# Nanobody substitutions against a DUF370 domain-containing protein

The target is a DUF370 domain-containing protein from Bacteria candidate phyla.

Target sequence: MKTLHIGQGVFFGEHEVIGIFSSISLNSDFLEKMKEERKIRNESEKQKSLALIDKKGKVLLYFSRINAGSLIKRITE

Starting nanobody, numbered sequentially along the chain: EVQLAESGGGLVEPGGSLRLSCAASGRTSSILVMGWGRQAPGKQRELVATISRSGRAYYVDSVKGRFTISRDNAKNTVYLQMNSLKPEDTAVYYCNAQSGRSPDPDGESWGQGTQVTVSS

Predicted structure:
Amino acid sequence: MKTLHIGQGVFFGEHEVIGIFSSISLNSDFLEKMKEERKIRNESEKQKSLALIDKKGKVLLYFSRINAGSLIKRITE
Amino acid sequence: EVQLAESGGGLVEPGGSLRLSCAASGRTSSILVMGWGRQAPGKQRELVATISRSGRAYYVDSVKGRFTISRDNAKNTVYLQMNSLKPEDTAVYYCNAQSGRSPDPDGESWGQGTQVTVSS
């Protein structure tokens, strides 16, 4: 599979994916900077993972309620 | 099950260079992203750089322009070329792989780490 569905109808191609992290894998300074720069999407209290996405040179961080291992499996299998 | 083996750490003076290597073995066909994190004493582990299996590299701002990540797909090995090293780069550097075959629900595998010390 070459397309990642992260829930809520949001899809990315594999080439757009920089990385997929658990909700606690990224340090607080990184997350605060992304929030300050308004680069976070789909923010919620119950996210299990964060997808770091390159959309035509713009780096965005998408929250997902799907755990990181399951998202990675969707692309790699 | 992905196993990671880091090498290339050491002691270097400020302004110097080091090249880290990380070889992946096991179920490597399931690896989507490889990369590096680092942890300085008393601090949280932080992301440094990643490279996807499609060759897409990403760097955090603190290392951009000084560090270069690359991969050799045939050998399942990633490299981190670290130039213009500063004392604040001192940390244990951990290789990381994001894999669909990890028993961890987070999908991550980490190496044991390699010490990088930048000191006059």

All structures and binding effects here are computed rather than measured, and they may be mistaken.

## I31R, L32I, Y58A and S99H

This mutant ranks far worse than the starting design, which remains the incumbent. In the original nanobody, L32 in CDR1 rests against target E14, I20, I75 and T76, while Y58 in CDR2 covers target I18, F30, L52 and V59. I31 and S99 only graze the target. Removing the Y58 ring is a plausible cause, but the mutant has no reliable pose and the substitutions cannot be separated.

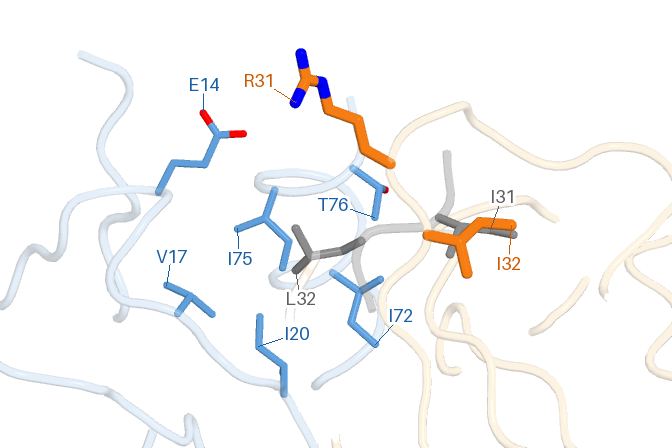
L32I and I31R near target E14, I20, I75 and T76, with old side chains gray, new ones orange and target residues blue. Throughout, dashed lines are the polar contacts of just the one model drawn; some don't hold up in repeat predictions, and the text doesn't count them.

## Y58N

Y58N alone is predicted to be highly damaging, and it is discarded. No dependable pose emerges. Asparagine is small and polar, so it probably cannot replace an aromatic ring on the hydrophobic patch of target I18, F30, L52 and V59.

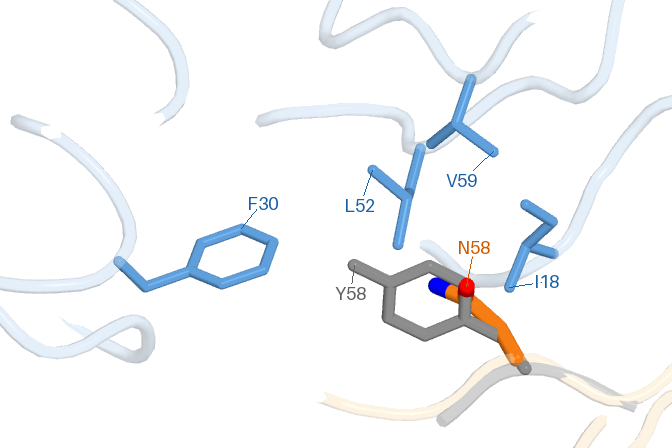
Y58N beside target I18, F30, L52 and V59, with the mutant laid onto the incumbent's pose.

## G100L

The G100L mutant is predicted to bind much worse and is dropped. G100 in CDR3 skims target I72, K73, T76 and E77. Leucine may crowd this helical surface or restrict a loop that needs glycine's flexibility, although the mutant's pose is too uncertain to tell.

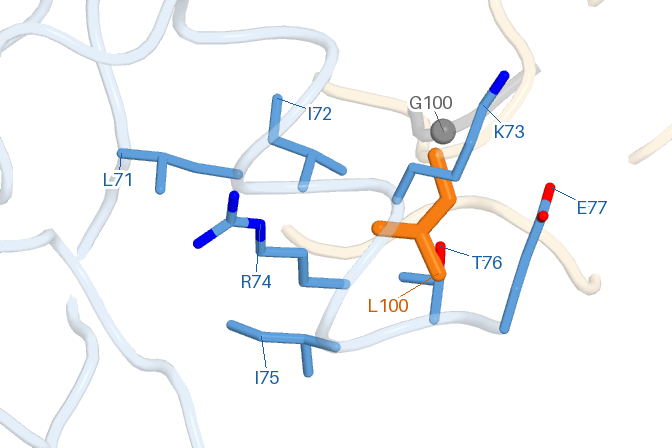
G100L near target I72, K73, T76 and E77, with the mutant superposed on the incumbent's pose.

## E108N

E108N is predicted to boost binding, and this mutant becomes the incumbent. The CDR3 glutamate hydrogen-bonds to target S25, whereas the shorter, neutral asparagine bonds to the backbone of target I20. An amide can both donate and accept hydrogen bonds, which may suit this strand.

Nanobody V33 also settles against target I18 and G19, and nanobody T50 bonds to the target I18 backbone. These gains apparently outweigh the loss of nanobody L32's contact with target I20 and nanobody R53's with target T76.

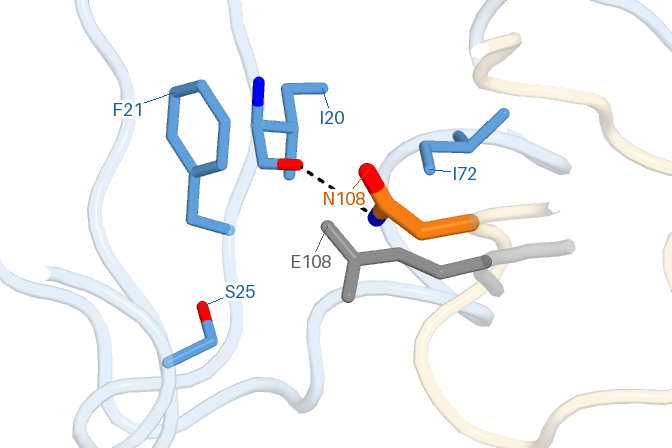
E108N among target I20, F21, S25 and I72.

## T28I, R53S, Y58F and Q98W

Together these substitutions rank far below the incumbent, and none is kept. R53S removes a CDR2 salt bridge to target E14. Q98W puts a bulky ring where a CDR3 glutamine lies along target G19 and I20 and bonds to the I20 backbone. Y58F removes only a hydroxyl, and T28 has no persistent contact. The pose is unresolved, and no single substitution can be blamed.

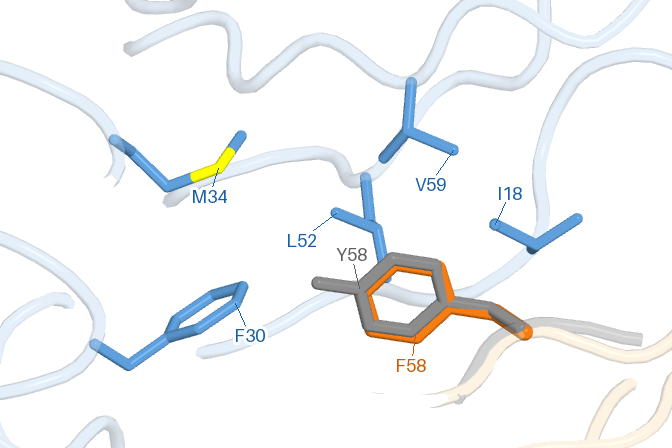
Y58F with target I18, F30, M34, L52 and V59.

## V33T, Y58L, S99R and P105Y

This combination is predicted to diminish binding, so the incumbent stands. Leucine at nanobody position 58 still reaches target F30, L52 and V59 but misses I18. In the framework, Q44 loses target N27 and S28, and L47 loses target F21.

The new T33 hydrogen-bonds to the target I18 backbone, R99 remains peripheral, and Y105 preserves proline's backbone bond to target G69. Poorer coverage of the hydrophobic patch may contribute, but Y58L is not isolated here.

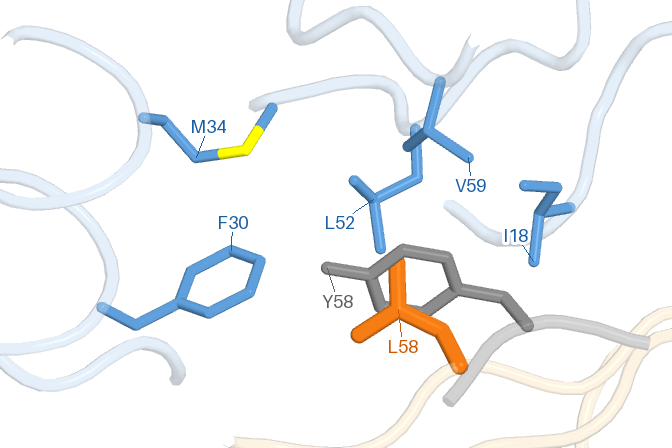
Y58L facing target I18, F30, L52 and V59.

## L32Y, Y58F, Q98N and D106N

The mutant carrying these substitutions ranks much worse and is set aside. Its new side chains do not readily explain why. Y32 adds target V17 and T76 to leucine's contacts, F58 touches the same residues as tyrosine, and N106 lies against target S22. N98 retains the bond to the target I20 backbone, although its packing shifts from target G19 and I20 to I72. Losses elsewhere may matter, including those between nanobody L47 and target F30 and between nanobody Q44 and target N27.

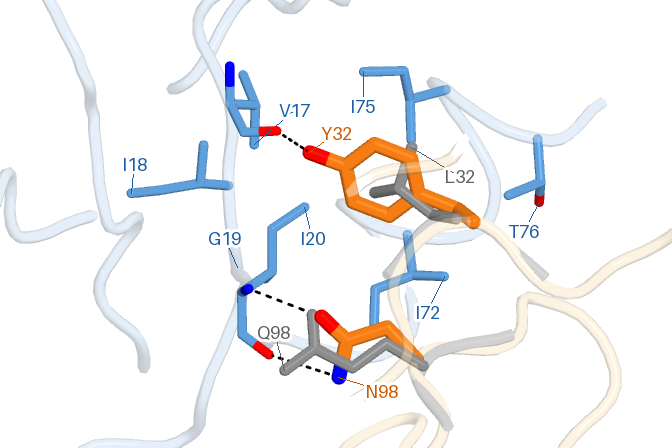
L32Y and Q98N near target V17, G19, I20, I72 and I75.

## L32Y

On its own, L32Y is predicted to bind worse and is not adopted. Leucine touches target E14 and I75. Tyrosine keeps both, adds target V17 and T76, and hydrogen-bonds to the E14 and V17 backbones. Nanobody R56 meanwhile trades a backbone bond to target D54 for one to H15. The richer contacts do not account for the decline.

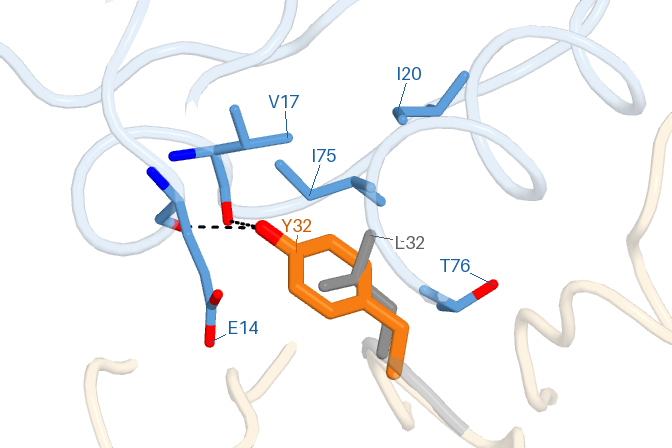
L32Y between target E14, V17, I75 and T76.

## S54L

S54L is predicted to be advantageous and joins E108N in the incumbent. The CDR2 serine makes no lasting contact, while leucine reaches the helical target residues E14 and H15. It probably helps by covering the nonpolar portions of their side chains. The gain comes even though nanobody R53 now lies near the like-charged target K2, and nanobody R56 loses its packing and backbone bond with target D54 while keeping the salt bridge.

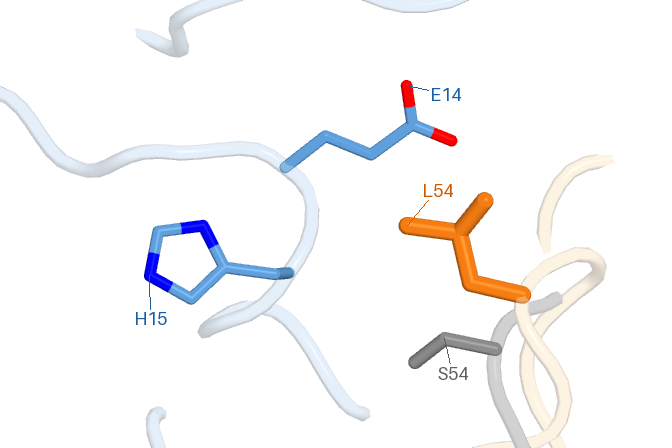
S54L next to target E14 and H15.

## Y58N with E108N and S54L in place

In this background Y58N ranks far worse than the incumbent and is rejected. Asparagine touches only target L52, giving up I18, F30 and V59. Nanobody Q44 also loses target N27 and S28, and nanobody L32 loses target E14. This supports the inference that the large ring at position 58 helps seat the wider interface.

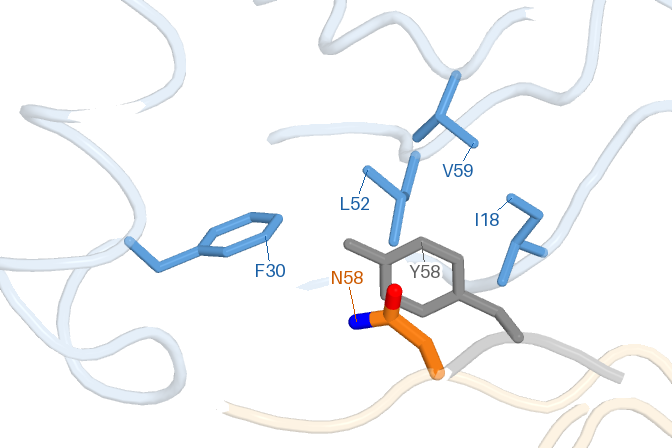
Y58N opposite target I18, F30, L52 and V59.

## L32Y with E108N and S54L in place

Here L32Y is predicted to diminish binding sharply, leaving the incumbent unchanged. Tyrosine again bonds to the backbones of target E14 and V17 and keeps contact with target I75 and T76, but it lacks leucine's contact with target I72. That loss may contribute, although it cannot explain the earlier L32Y result, where leucine had no such contact.

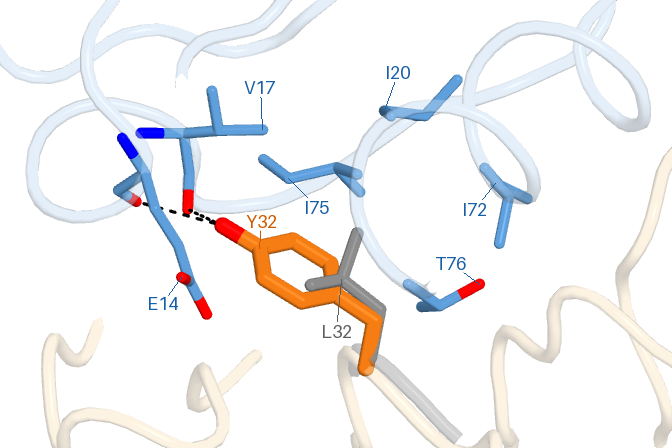
L32Y surrounded by target E14, V17, I72, I75 and T76.

## S52Y, R53Y, R56Q and G100N

These substitutions are jointly predicted to be very damaging, and none is carried forward. The mutant cannot be placed with confidence. It loses the CDR2 arginines that form salt bridges, R53 with target E14 and R56 with target D54. It also enlarges S52 and G100, which sit close to target V17 and the I72 helix, respectively. Lost charge pairing and crowding are both possible causes.

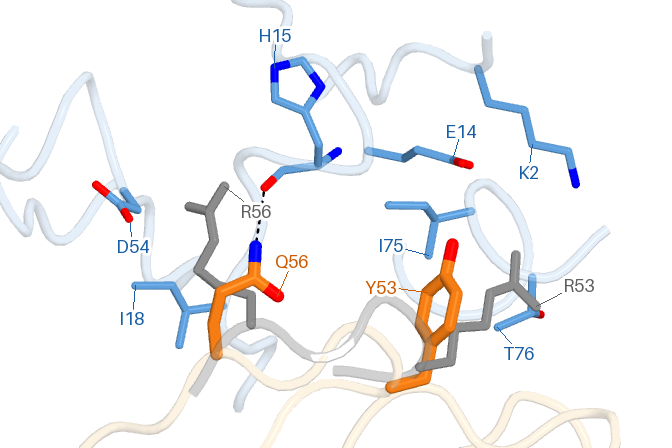
R53Y and R56Q near target K2, E14, H15 and D54.

## P105L

P105L is predicted to be tolerated, ranking about level with the incumbent, which is retained. Leucine keeps the backbone-to-backbone hydrogen bond with target G69 and adds contact with target N67, while nanobody D106 gains a bond to target S22. A main-chain interaction need not depend on the side chain, which may explain this CDR3 position's tolerance.

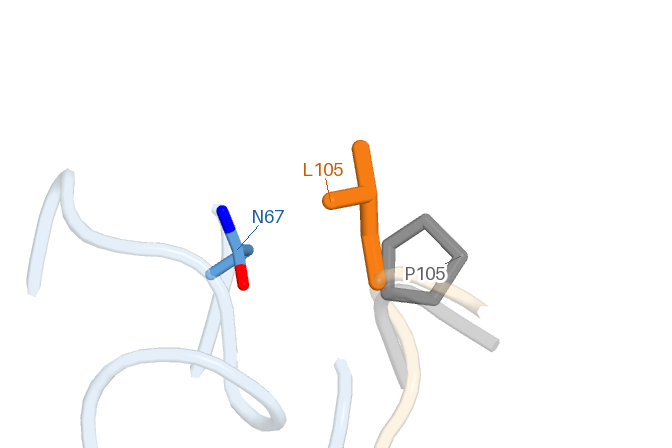
P105L alongside target N67.

## Q98R

With Q98R the nanobody is predicted to bind far worse, and glutamine stays. Arginine touches target F21 but abandons the packing on target G19 and I20 and the bond to the I20 backbone. The longer, charged side chain appears to fit this strand poorly. Nanobody Q44 also loses target N27 and S28, and a salt bridge gained between nanobody R101 and target E77 does not compensate.

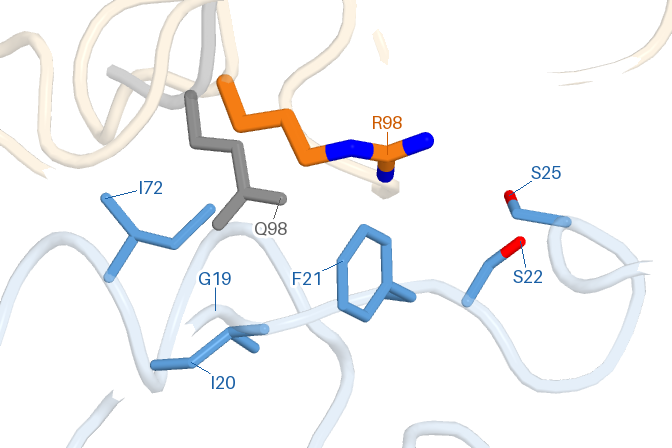
Q98R near target G19, I20, F21 and I72.

## S30K, L32Y, V33G and P105D

This mutant ranks better and becomes the incumbent, with all its substitutions retained. K30 in CDR1 lies against target T76, which serine only brushed. Y32 makes the same contacts as in the single mutants, including bonds to the target E14 and V17 backbones. G33 has no stable contact, and D105 gives up the backbone bond to target G69. Elsewhere, nanobody T50 exchanges its bond to target I18 for packing on F21, and nanobody S52 meets target I18.

Because L32Y alone ranks worse, its effect seems to depend on context. Removing the neighbouring valine side chain might let CDR1 accommodate the ring, but no mutant isolates that effect.

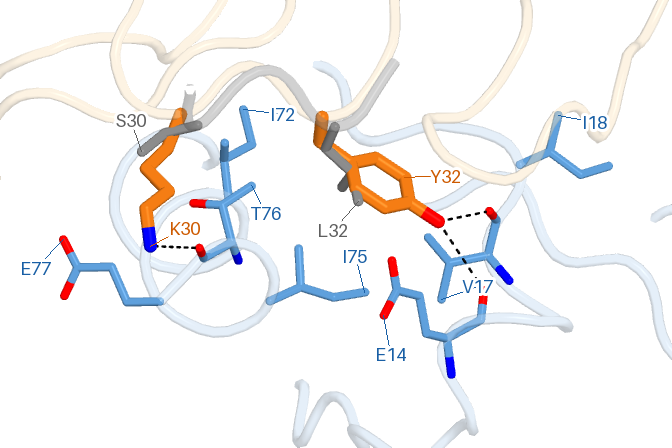
L32Y and S30K near target E14, V17, I75 and T76.

## D106N

D106N leaves predicted binding essentially unchanged and is not kept. Aspartate and asparagine both rest against target S22, suggesting that the charge matters little at this CDR3 position. Nanobody Q98 gains contact with target F21, while nanobody R45 loses a backbone bond to target N27.

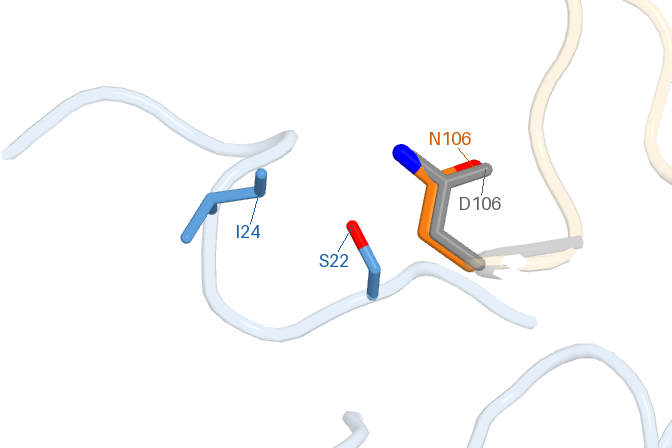
D106N beside target S22 and I24.

## The final design and what the target favors

The best design carries S30K, L32Y, V33G, S54L, P105D and E108N. It ranks far better than the start, and its interface is predicted with confidence.

Final sequence: EVQLAESGGGLVEPGGSLRLSCAASGRTSKIYGMGWGRQAPGKQRELVATISRLGRAYYVDSVKGRFTISRDNAKNTVYLQMNSLKPEDTAVYYCNAQSGRSPDDDGNSWGQGTQVTVSS

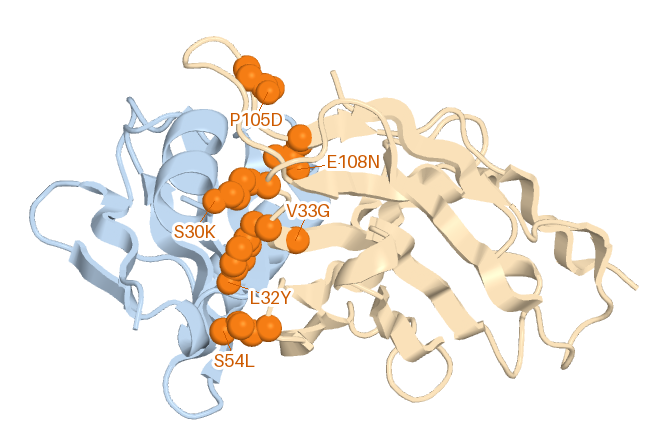
The final complex, with the target pale blue, the nanobody pale orange and side chains that differ from the start as orange spheres.

The predictions favor a large aromatic residue at nanobody position 58, covering target I18, F30, L52 and V59, with framework L47 and V60 also meeting F30. They favor neutral amides at nanobody positions 98 and 108, bonding to the target I20 backbone, and leucine at 54 against target E14 and H15. Nanobody R53 and R56 pair with target E14 and D54, although their individual value is untested. Tyrosine at nanobody position 32 is favored only in the company of S30K, V33G and P105D, while positions 105 and 106 tolerate some variation.

The substitutions to avoid, according to the predictions, are a small polar residue at 58, arginine at 98, leucine in place of G100, and L32Y on its own.